# How an Antibody Fv Meets a DUF952 Domain Protein

## The target and its site

What are we trying to bind? The target is a DUF952 domain-containing protein from Chloroflexota, and the sequence may be one domain of a longer chain.

Target sequence: MIYHIVPKQVWQEQPSGQPYRHASLESEGFIHCTGTPPLLVRVANHFYGDVPGDFAILCIDEAKVQAPVQWEPVGEHEFPHIYGPLNLDAVMGVVAFPRNALGKFLLPPELTEE

Where does the binder sit? Its main footing is a target helix carrying Arg42, Val43, His46 and Phe47, with Tyr48 at its end and Val51 in the loop beyond. To one side lie His22, Ala23, Ser24, Glu26 and Ser27; to the other, Val74 on a strand.

The binder is an antibody Fv with a heavy chain (HC) and a light chain (LC), each numbered sequentially from its first residue.

Starting design: VH: QVQLVQSGAEVKKPGSSVKVSCKASGGSISDNPVSWVRQAPGQGLEWMGWIIADFGKTNYAQKFQGRVIITADESSNTAYMELNSLKSEDTAVYYCAKARYLIDVRTGHILSAVMDIWGQGTMVTVSS VL: DIVLTQTPLSLPVSLGDQASISCRSSQSLDDSNGNGVFHWYLQKPGQSPKLLIYKVSDRASGVPDRFSGSGSGTDFTLKISRVEAEDLGVYFCSQSRFFKSVTFGAGTKLELK

This is the structural model for those sequences.
């Protein structure tokens, strides 16, 4: 399972019959994903901590992704990058990304252990 | 209020190295990218590289690749820039700057980062 | 690498004048989300540079509305509607993209006639 952070409204407006396209495909050539829930929370707080609004998490089965997936180093971590549009049948679930009153992202209950 | 305070001026001989420090107060050195920019006397600005300390990620300008090392120490809230094999052409004021991400809030796309908070600068003079 | 060419390199003015500075990019800066990568900095005499305008036209905190930025593609302009003494210094255009290199123009010195 790999994870992608998206504003909640973007996913609410996603057409059911079309692959998901993030703007990073055109600017960078790939969709940014994260390999584990603890690292995902760290990514969200680093980049989006000061960004208002609700976010969601796409829970993606890497084995079902049609586009190439490459695990690439960023500092001391490895991150999966999806090099193309994301087929929706690879999205196994969508969970809300909770924030506290200060806007800090918290680990969703759905992504804690069993 | 975030502030960046840099180490004092240095005089160096050609072939040596210099390491300039940049201490943050009022905010964390790891929350945002820290950039290093130099300015030779009477000249423009030249970007050297940046670090995202939270992930240990560095990016160097091609001109300085192999000569510059940018690091951070989260425990002392300090970033460092080390420039090796100094030449007289490296005589400049060296600035650190804390960047702010520019994000398209509609899509979550990270567009850019701008150097929002600047240190006071550190004069490095390279002479024989 | 992206090269930014500023004109003029020196701009002598009288206080109260209108001023205009051009910056041209060697490549289009209209990525998938437009103008998010083009900015202006001001370095006043004896000071560190400061962010002036970001995303082509957005004023940084505390920047007066006599400063305006415009442009797209390869051509960008900074205008000052009425120059004041505190506006004197060197203006740098800049481009930056996430996880990519940063470049600056050579600078335009705004100075009294």
């Amino acid at each position: 399972m790999i994870y992608h952070i998206v504003p909640k409204q973007v996913w609410q407006e996603q057409p059911s019959g079309q692959p998901y396209r993030h703007a990073s495909l055109e600017s960078e050539g790939f969709i940014h994903c994260t390999g584990t829930p603890p690292l995902l929370v760290r990514v969200a707080n680093h980049f989006y901590g000061d960004v208002p609004g609700d976010f969601a998490i796409l829970c993606i089965d890497e084995a079902k992704v049609q586009a190439p997936v490459q695990w690439e180093p960023v500092g001391e971590h490895e991150f999966p990058h999806i090099y193309g549009p994301l087929n929706l049948d690879a999205v196994m679930g969508v969970v809300a990304f909770p924030r506290n009153a200060l806007g800090k992202f918290l680990l969703p209950p759905e992504l804690t252990e069993e | 209020q975030v502030q960046l305070v840099q180490s004092g001026a240095e005089v160096k001989k050609p072939g040596s190295s210099v390491k300039v420090s940049c201490k943050a107060s009022g905010g964390s050195i790891s929350d945002n990218p820290v950039s290093w920019v130099r300015q030779a006397p009477g000249q423009g600005l030249e970007w050297m590289g940046w670090i995202i300390a939270d992930f240990g990620k560095t990016n160097y300008a091609q001109k300085f690749q192999g000569r510059v090392i940018i690091t951070a120490d989260e425990s002392s809230n300090t970033a460092y820039m080390e420039l090796n094999s100094l030449k007289s052409e490296d005589t400049a004021v060296y600035y650190c700057a804390k960047a702010r991400y520019l994000i398209d809030v509609r899509t979550g796309h990270i567009l850019s980062a701008v150097m929002d908070i600047w240190g006071q600068g550190t004069m490095v003079t390279v002479s024989s | 690498d992206i090269v930014l060419t500023q004109t003029p390199l020196s701009l002598p003015v009288s206080l109260g004048d209108q001023a205009s500075i051009s910056c041209r990019s060697s490549q289009s800066l209209d990525d998938s989300n437009g103008n998010g990568v083009f900015h202006w900095y001001l370095q006043k005499p004896g000071q560190s540079p400061k962010l002036l305008i970001y995303k082509v036209s957005d004023r940084a905190s505390g920047v007066p509305d006599r400063f305006s930025g415009s442009g797209s593609g390869t051509d960008f302009t900074l205008k000052i509607s009425r120059v004041e003494a505190e506006d004197l210094g060197v203006y740098f255009c800049s481009q930056s993209r996430f996880f990519k290199s940063v470049t600056f123009g050579a600078g335009t010195k705004l100075e009294l006639k």

Nothing described here has been made or tested in a laboratory: the structures are computed, and so is every effect on binding.

## The H2 loop beside Arg42 and His46

Start with two HC residues in the H2 loop. Compare the p.Ile52Val and p.Asp54Ser variant with the current lead, which is the starting design: which binds the target more tightly?

Prediction: the current lead does, by a wide margin, so it stays. In the lead, HC Ile52 rests against target His46. HC Asp54 forms a salt bridge with target Arg42, a backbone hydrogen bond to the same residue, and a hydrogen bond to His46. The variant has no reliable modelled pose, so its new contacts can't be read. A likely reason for the drop is charge: serine has none to offer Arg42. The valine change came along too, so the blame can't be divided.

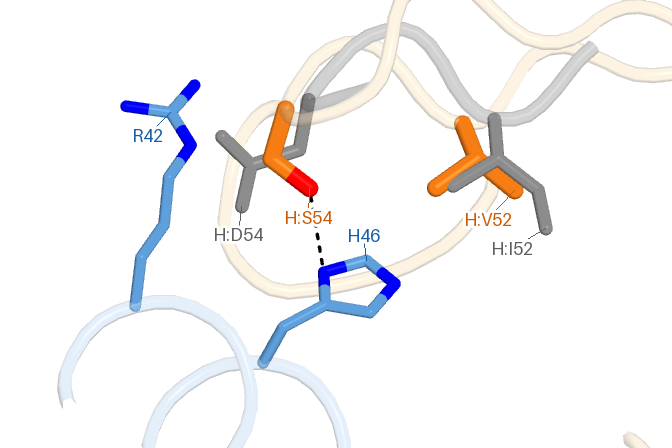
HC p.Asp54Ser and p.Ile52Val near target Arg42 and His46, with the old side chains gray, the new ones orange and the target's residues blue. Dashes in these pictures mark polar contacts in a single prediction; a bond that most other predictions lack is treated as absent in the text.

Now keep the acid but lengthen it. Tell me what HC p.Ile52Phe with HC p.Asp54Glu does to affinity for the target.

Prediction: lowers it, and by a lot; the current lead is unchanged. HC Glu54 keeps both the salt bridge and the backbone hydrogen bond to target Arg42, and it now rests against His46 where the aspartate hydrogen-bonded. HC Phe52, however, holds no steady contact with the target, and neighbouring HC Phe55 loses touch with Arg42 and Phe79. Perhaps the bulk of phenylalanine fits poorly at position 52, though the pair was tried only together.

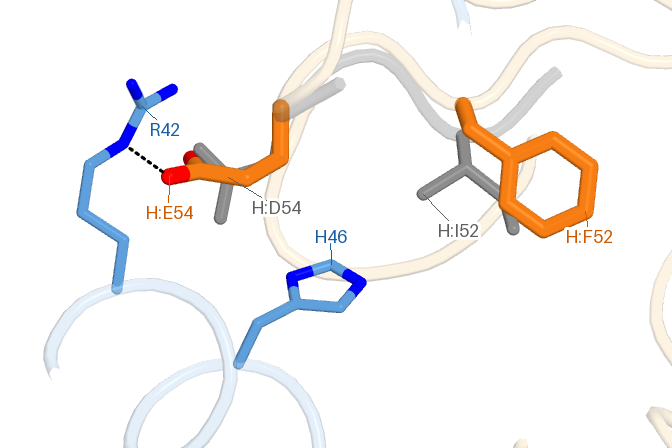
HC p.Asp54Glu and p.Ile52Phe, drawn with target Arg42 and His46.

What if we barely change the chemistry at all? Would you please tell me where the variant with HC p.Ile52Leu and HC p.Ile110Leu, the latter in the H3 loop, stands relative to the current lead?

Prediction: far behind it, and the lead stands. Both leucines keep their predecessors' contacts, Leu52 with target His46 and Leu110 with target Phe47. The losses are elsewhere: HC Val105 leaves target Val51, and the backbone of HC Thr107 gives up its hydrogen bond to target His22. Leucine and isoleucine are equal in size but branch differently, so side-chain shape may matter here. Which leucine matters more is not known.

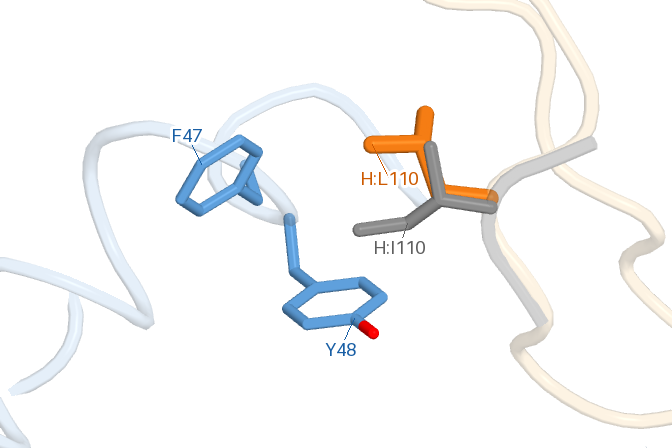
HC p.Ile110Leu, drawn with target Phe47 and Tyr48.

Can a large aromatic ring replace the acid? Compare the variant carrying HC p.Asp54Tyr and LC p.Ser32Thr with the current lead: which is the tighter binder?

Prediction: the current lead, by a large margin, so neither mutation is kept. HC Tyr54 still touches target Arg42 and His46, but the salt bridge and both hydrogen bonds are gone. On the light chain, Thr32 in the L1 loop has only a faint contact with target Glu26, where serine rested firmly. The plainest inference is that touching Arg42 does not make up for losing a negative charge beside it.

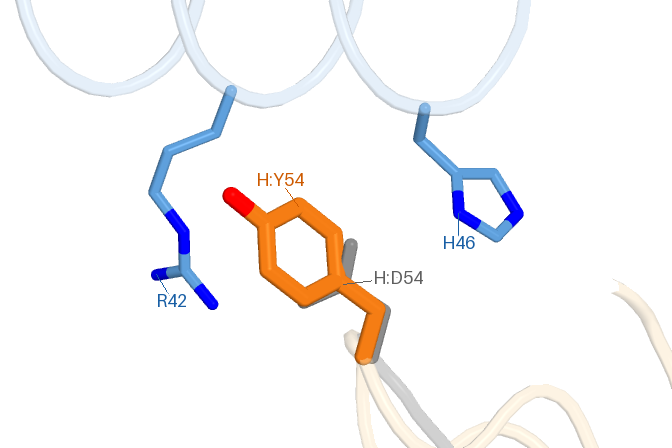
HC p.Asp54Tyr, drawn with target Arg42 and His46.

## The H3 loop near Tyr48

HC Gly108 has no side chain, and its backbone hydrogen-bonds to target Tyr48. Tell me what HC p.Gly108Gln, paired with LC p.Ser32Pro, does to affinity.

Prediction: lowers it, plainly though not drastically, and the lead remains. The backbone bond to Tyr48 survives, and HC Gln108 gains contact with target Pro7 and Phe55. LC Pro32 still meets target Glu26. So the contact list alone doesn't explain the loss. One possibility is that a long polar side chain pays a cost when set against nonpolar Pro7 and Phe55.

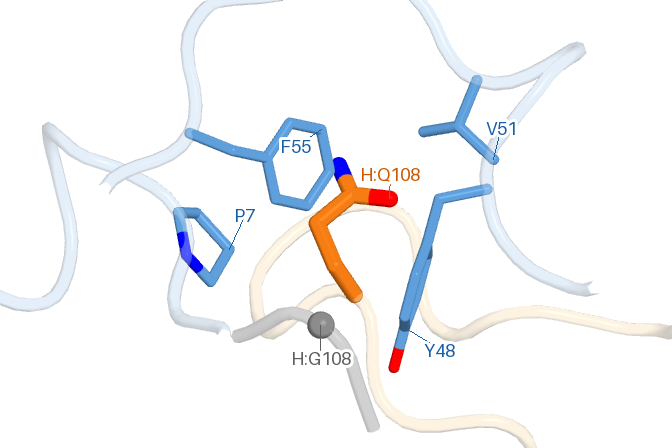
HC p.Gly108Gln, drawn with target Pro7, Tyr48, Val51 and Phe55.

## The aromatic residue at the centre of H2

HC Phe55 touches more of the target than any other binder residue: Arg42, Val43, His46, Phe47 and Phe79. Would you please tell me where the variant with HC p.Phe55Tyr and HC p.Ile110Phe stands relative to the current lead?

Prediction: far behind, and the lead is kept. There is no dependable pose for the variant, so its contacts can't be compared. Tyrosine is phenylalanine with a hydroxyl added, and that polar group may sit badly in a largely nonpolar setting. The larger ring at position 110, beside target Phe47, could equally be at fault.

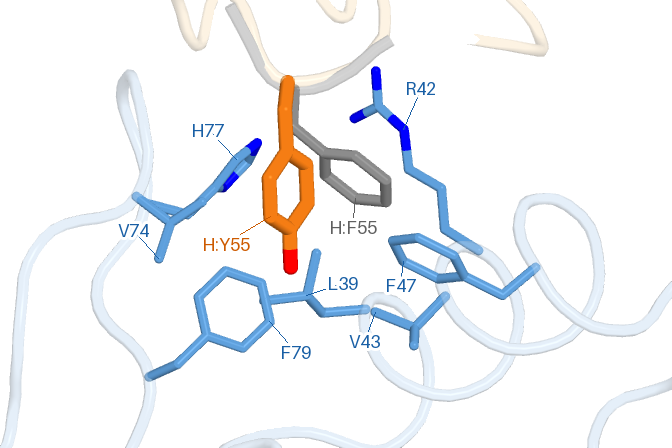
HC p.Phe55Tyr, laid onto the earlier design's pose, with target Leu39, Arg42, Val43, Phe47, Val74, His77 and Phe79.

Would a bigger ring serve better? Compare the variant with HC p.Phe55Trp and HC p.His109Ser with the current lead: which holds the target more tightly?

Prediction: the current lead, again by far, and it carries on. In it, HC His109 touches target His22, Ala23 and Ser24 and hydrogen-bonds to Ser27. The variant's pose is too uncertain to say what replaces any of this. Size is a reasonable suspect, since tryptophan is larger than phenylalanine and serine much smaller than histidine, but the two changes can't be separated.

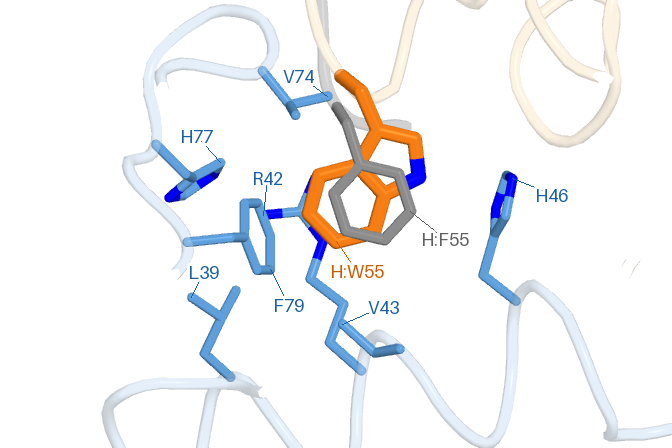
HC p.Phe55Trp, drawn with target Leu39, Arg42, Val43, His46, Val74, His77 and Phe79.

## The H3 tip near Pro7

Return to HC position 108 with a much smaller step. Tell me what HC p.Gly108Ala, together with HC p.Val105Pro, does to affinity.

Prediction: raises it, clearly. Both mutations are carried forward, and this variant becomes the current lead. HC Ala108 keeps the backbone hydrogen bond to target Tyr48 and adds contact with Tyr48 and Pro7. HC Pro105 keeps only a light touch on Pro7 and Val51, where valine rested on Val51. The gain may come from alanine's small nonpolar methyl group, but proline's share is unknown.

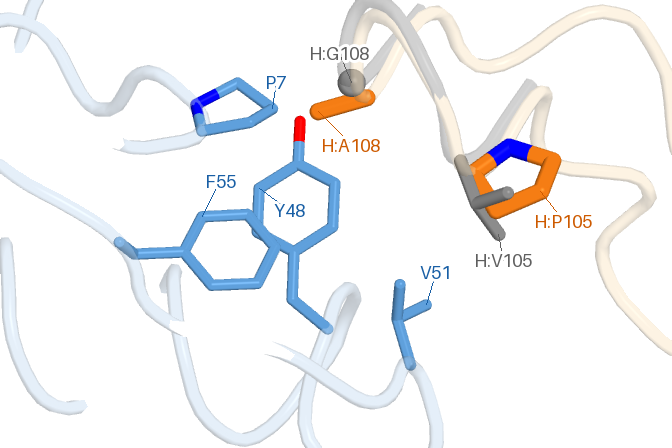
HC p.Gly108Ala and p.Val105Pro, drawn with target Pro7, Tyr48, Val51 and Phe55.

From this new lead, would you please tell me where the variant with HC p.Ala108Gln and HC p.His109Asn stands?

Prediction: well behind the lead, which is retained. HC Gln108 keeps the backbone bond to target Tyr48 but trades side-chain contact there for Phe55, still touching Pro7. HC Asn109 matches all of histidine's listed contacts. Nearby, HC Ile103 leaves target Val51, and HC Thr107 swaps its backbone hydrogen bond to His22 for contact with Ala23. A long polar side chain again looks a poor match for Pro7 and Phe55, although asparagine may contribute to the loss.

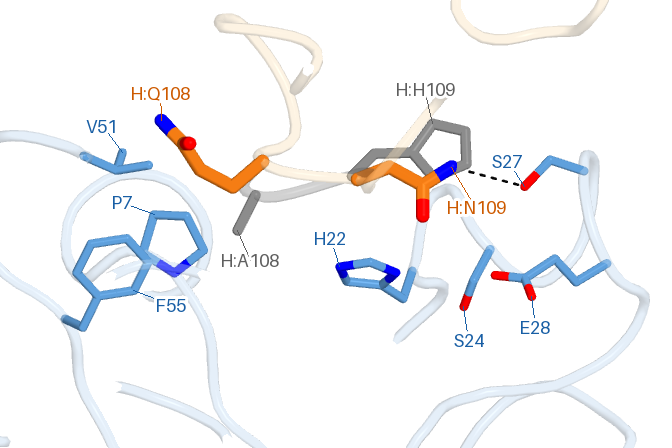
HC p.His109Asn and p.Ala108Gln, drawn with target Pro7, His22, Ser24, Ser27, Glu28, Val51 and Phe55.

## H2 again, from Val43 to Gly75

Does tyrosine at HC position 55 fare differently in the new lead? Compare the variant with HC p.Phe55Tyr and LC p.Asn33Ser with that lead: which binds more tightly?

Prediction: the lead does, by a wide margin, and it remains in place. This time the contacts can be read. HC Tyr55 holds target Val43, His46 and Phe47, gains Val74, Phe79 and a backbone-to-backbone hydrogen bond with Gly75, and loses Arg42. LC Ser33 touches target Ala23 as faintly as asparagine did. More contacts, then, but a weaker prediction; the added hydroxyl may be the cost.

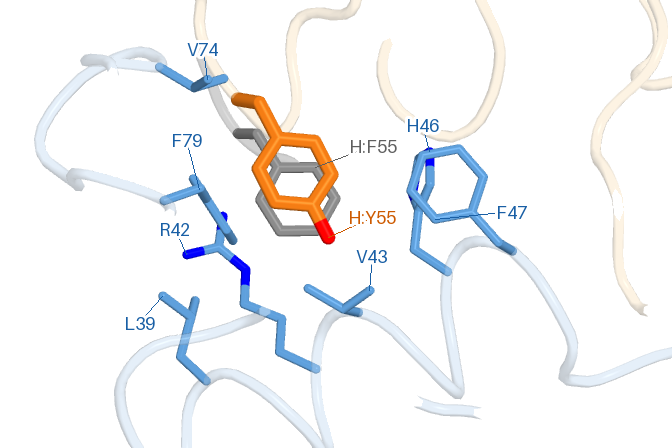
HC p.Phe55Tyr, drawn with target Leu39, Arg42, Val43, His46, Phe47, Val74 and Phe79.

Next, glutamate returns at HC position 54, now with a new partner. Tell me what HC p.Asp54Glu with HC p.Lys57His does to affinity.

Prediction: raises it, plainly, and both mutations enter the current lead. HC Glu54 keeps the salt bridge and backbone hydrogen bond to target Arg42 and rests against His46. HC Lys57 only touched target Val74; His57 touches Val74 and Gly75, and its side chain hydrogen-bonds to Gly75's backbone. HC Phe55 also gains a backbone-to-backbone hydrogen bond with target Glu76 and contact with His77. The new polar contact at Gly75 is a likely contributor, but the pair was not split.

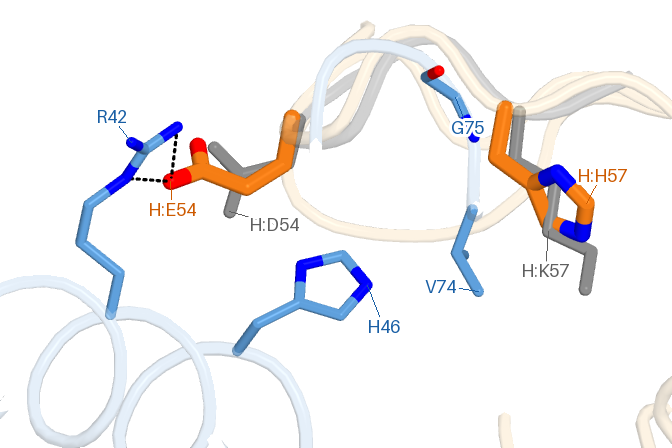
HC p.Asp54Glu and p.Lys57His, drawn with target Arg42, His46, Val74 and Gly75.

What if the charge at position 54 is reversed? Would you please tell me where the variant with HC p.Glu54Arg and HC p.Asp31Val stands relative to the lead?

Prediction: far behind, so the lead is untouched. HC Asp31, in the H1 loop, only grazes target His46, while Glu54 pairs with Arg42. The variant yields no trustworthy pose. Like charges repel, so an arginine facing target Arg42 is the likeliest problem, with valine's part unresolved.

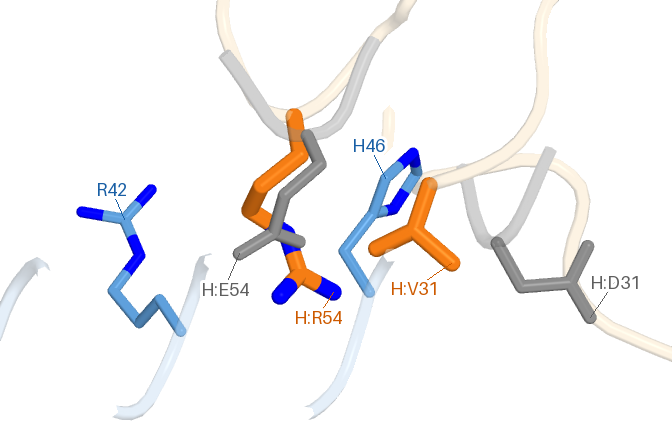
HC p.Glu54Arg and p.Asp31Val, laid onto the earlier design's pose, with target Arg42 and His46.

## The base of H3 and the third LC loop

Can residues at the edge matter? HC Ala99 has no steady contact with the target, and LC Phe99 rests against target His32. Compare the variant with HC p.Ala99Glu and LC p.Phe99Met with the current lead: which is tighter?

Prediction: the variant, clearly, and it becomes the current lead. Yet HC Glu99 still has no steady target contact, LC Met99 leaves His32 for a slight touch on Val74, and HC Phe55 loses target Leu39. These contacts don't explain the gain, and neither mutation can claim it.

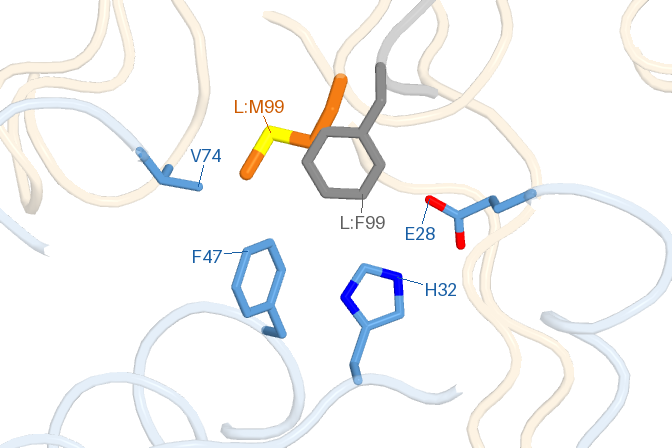
LC p.Phe99Met, drawn with target Glu28, His32, Phe47 and Val74.

## Two hydrogen-bonding side chains

HC His57 bonds to the backbone of target Gly75, and HC Tyr101, in H3, hydrogen-bonds to target His46 while resting on His46 and Phe47. Tell me what HC p.His57Thr with HC p.Tyr101Met does to affinity.

Prediction: lowers it greatly, and the lead is kept. HC Thr57 touches only target Val74, and HC Met101 only Phe47. Both hydrogen bonds are lost, as is the backbone one between HC Phe55 and target Glu76. Methionine's side chain is a poor hydrogen-bonding partner, which may account for part of the drop.

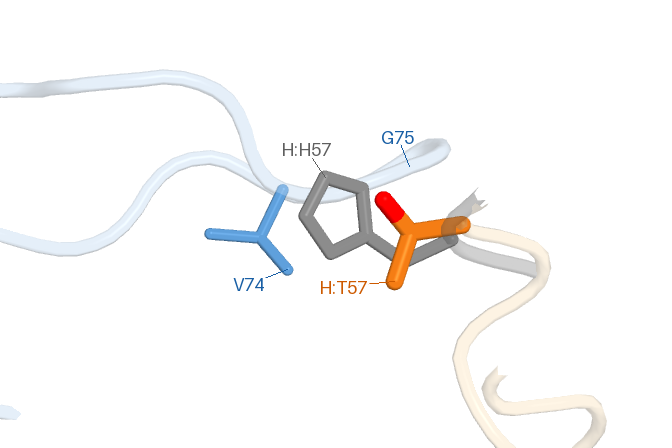
HC p.His57Thr, drawn with target Val74 and Gly75.

The current lead is now the best design overall, and it is predicted to bind far better than the starting design. It carries HC p.Asp54Glu, p.Lys57His, p.Ala99Glu, p.Val105Pro and p.Gly108Ala, with LC p.Phe99Met.

Final design: VH: QVQLVQSGAEVKKPGSSVKVSCKASGGSISDNPVSWVRQAPGQGLEWMGWIIAEFGHTNYAQKFQGRVIITADESSNTAYMELNSLKSEDTAVYYCAKERYLIDPRTAHILSAVMDIWGQGTMVTVSS VL: DIVLTQTPLSLPVSLGDQASISCRSSQSLDDSNGNGVFHWYLQKPGQSPKLLIYKVSDRASGVPDRFSGSGSGTDFTLKISRVEAEDLGVYFCSQSRFMKSVTFGAGTKLELK

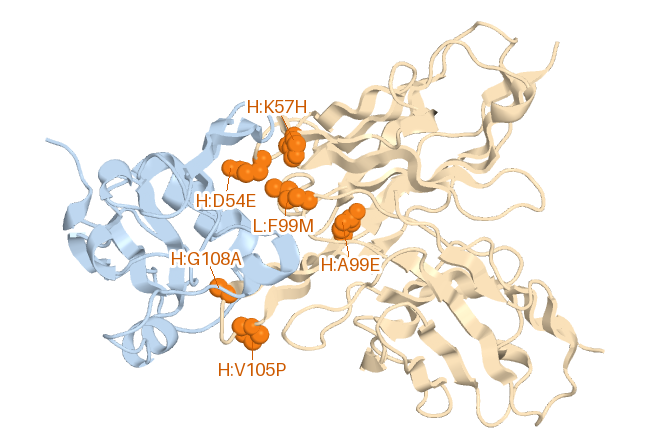
The whole final complex, target pale blue and binder pale orange, with side chains that differ from the start as orange spheres.

## What this target wants from a binder

What do the predictions favor? Beside target Arg42, an acid at HC position 54: glutamate appears in the best design, while serine, tyrosine and arginine each came with large predicted losses. At HC 55, phenylalanine: both tyrosine variants and the tryptophan one fell far behind, though always with a second mutation. At HC 57, histidine, which reaches the backbone of Gly75.

In H3, the predictions favor tyrosine at 101, for His46 and Phe47, and a small nonpolar residue at 108, near Pro7 and Tyr48; glutamine there did worse twice. Histidine at 109 and isoleucine at 52 and 110 are best left alone, since every variant that changed them lost ground, but none was changed by itself. The same caution covers LC Ser32, which meets Glu26.

What should be avoided? Chiefly, losing the negative charge facing Arg42, and placing long polar side chains against Pro7 and Phe55. And contact counts deserve some distrust: a variant can gain contacts and still be predicted to bind less well.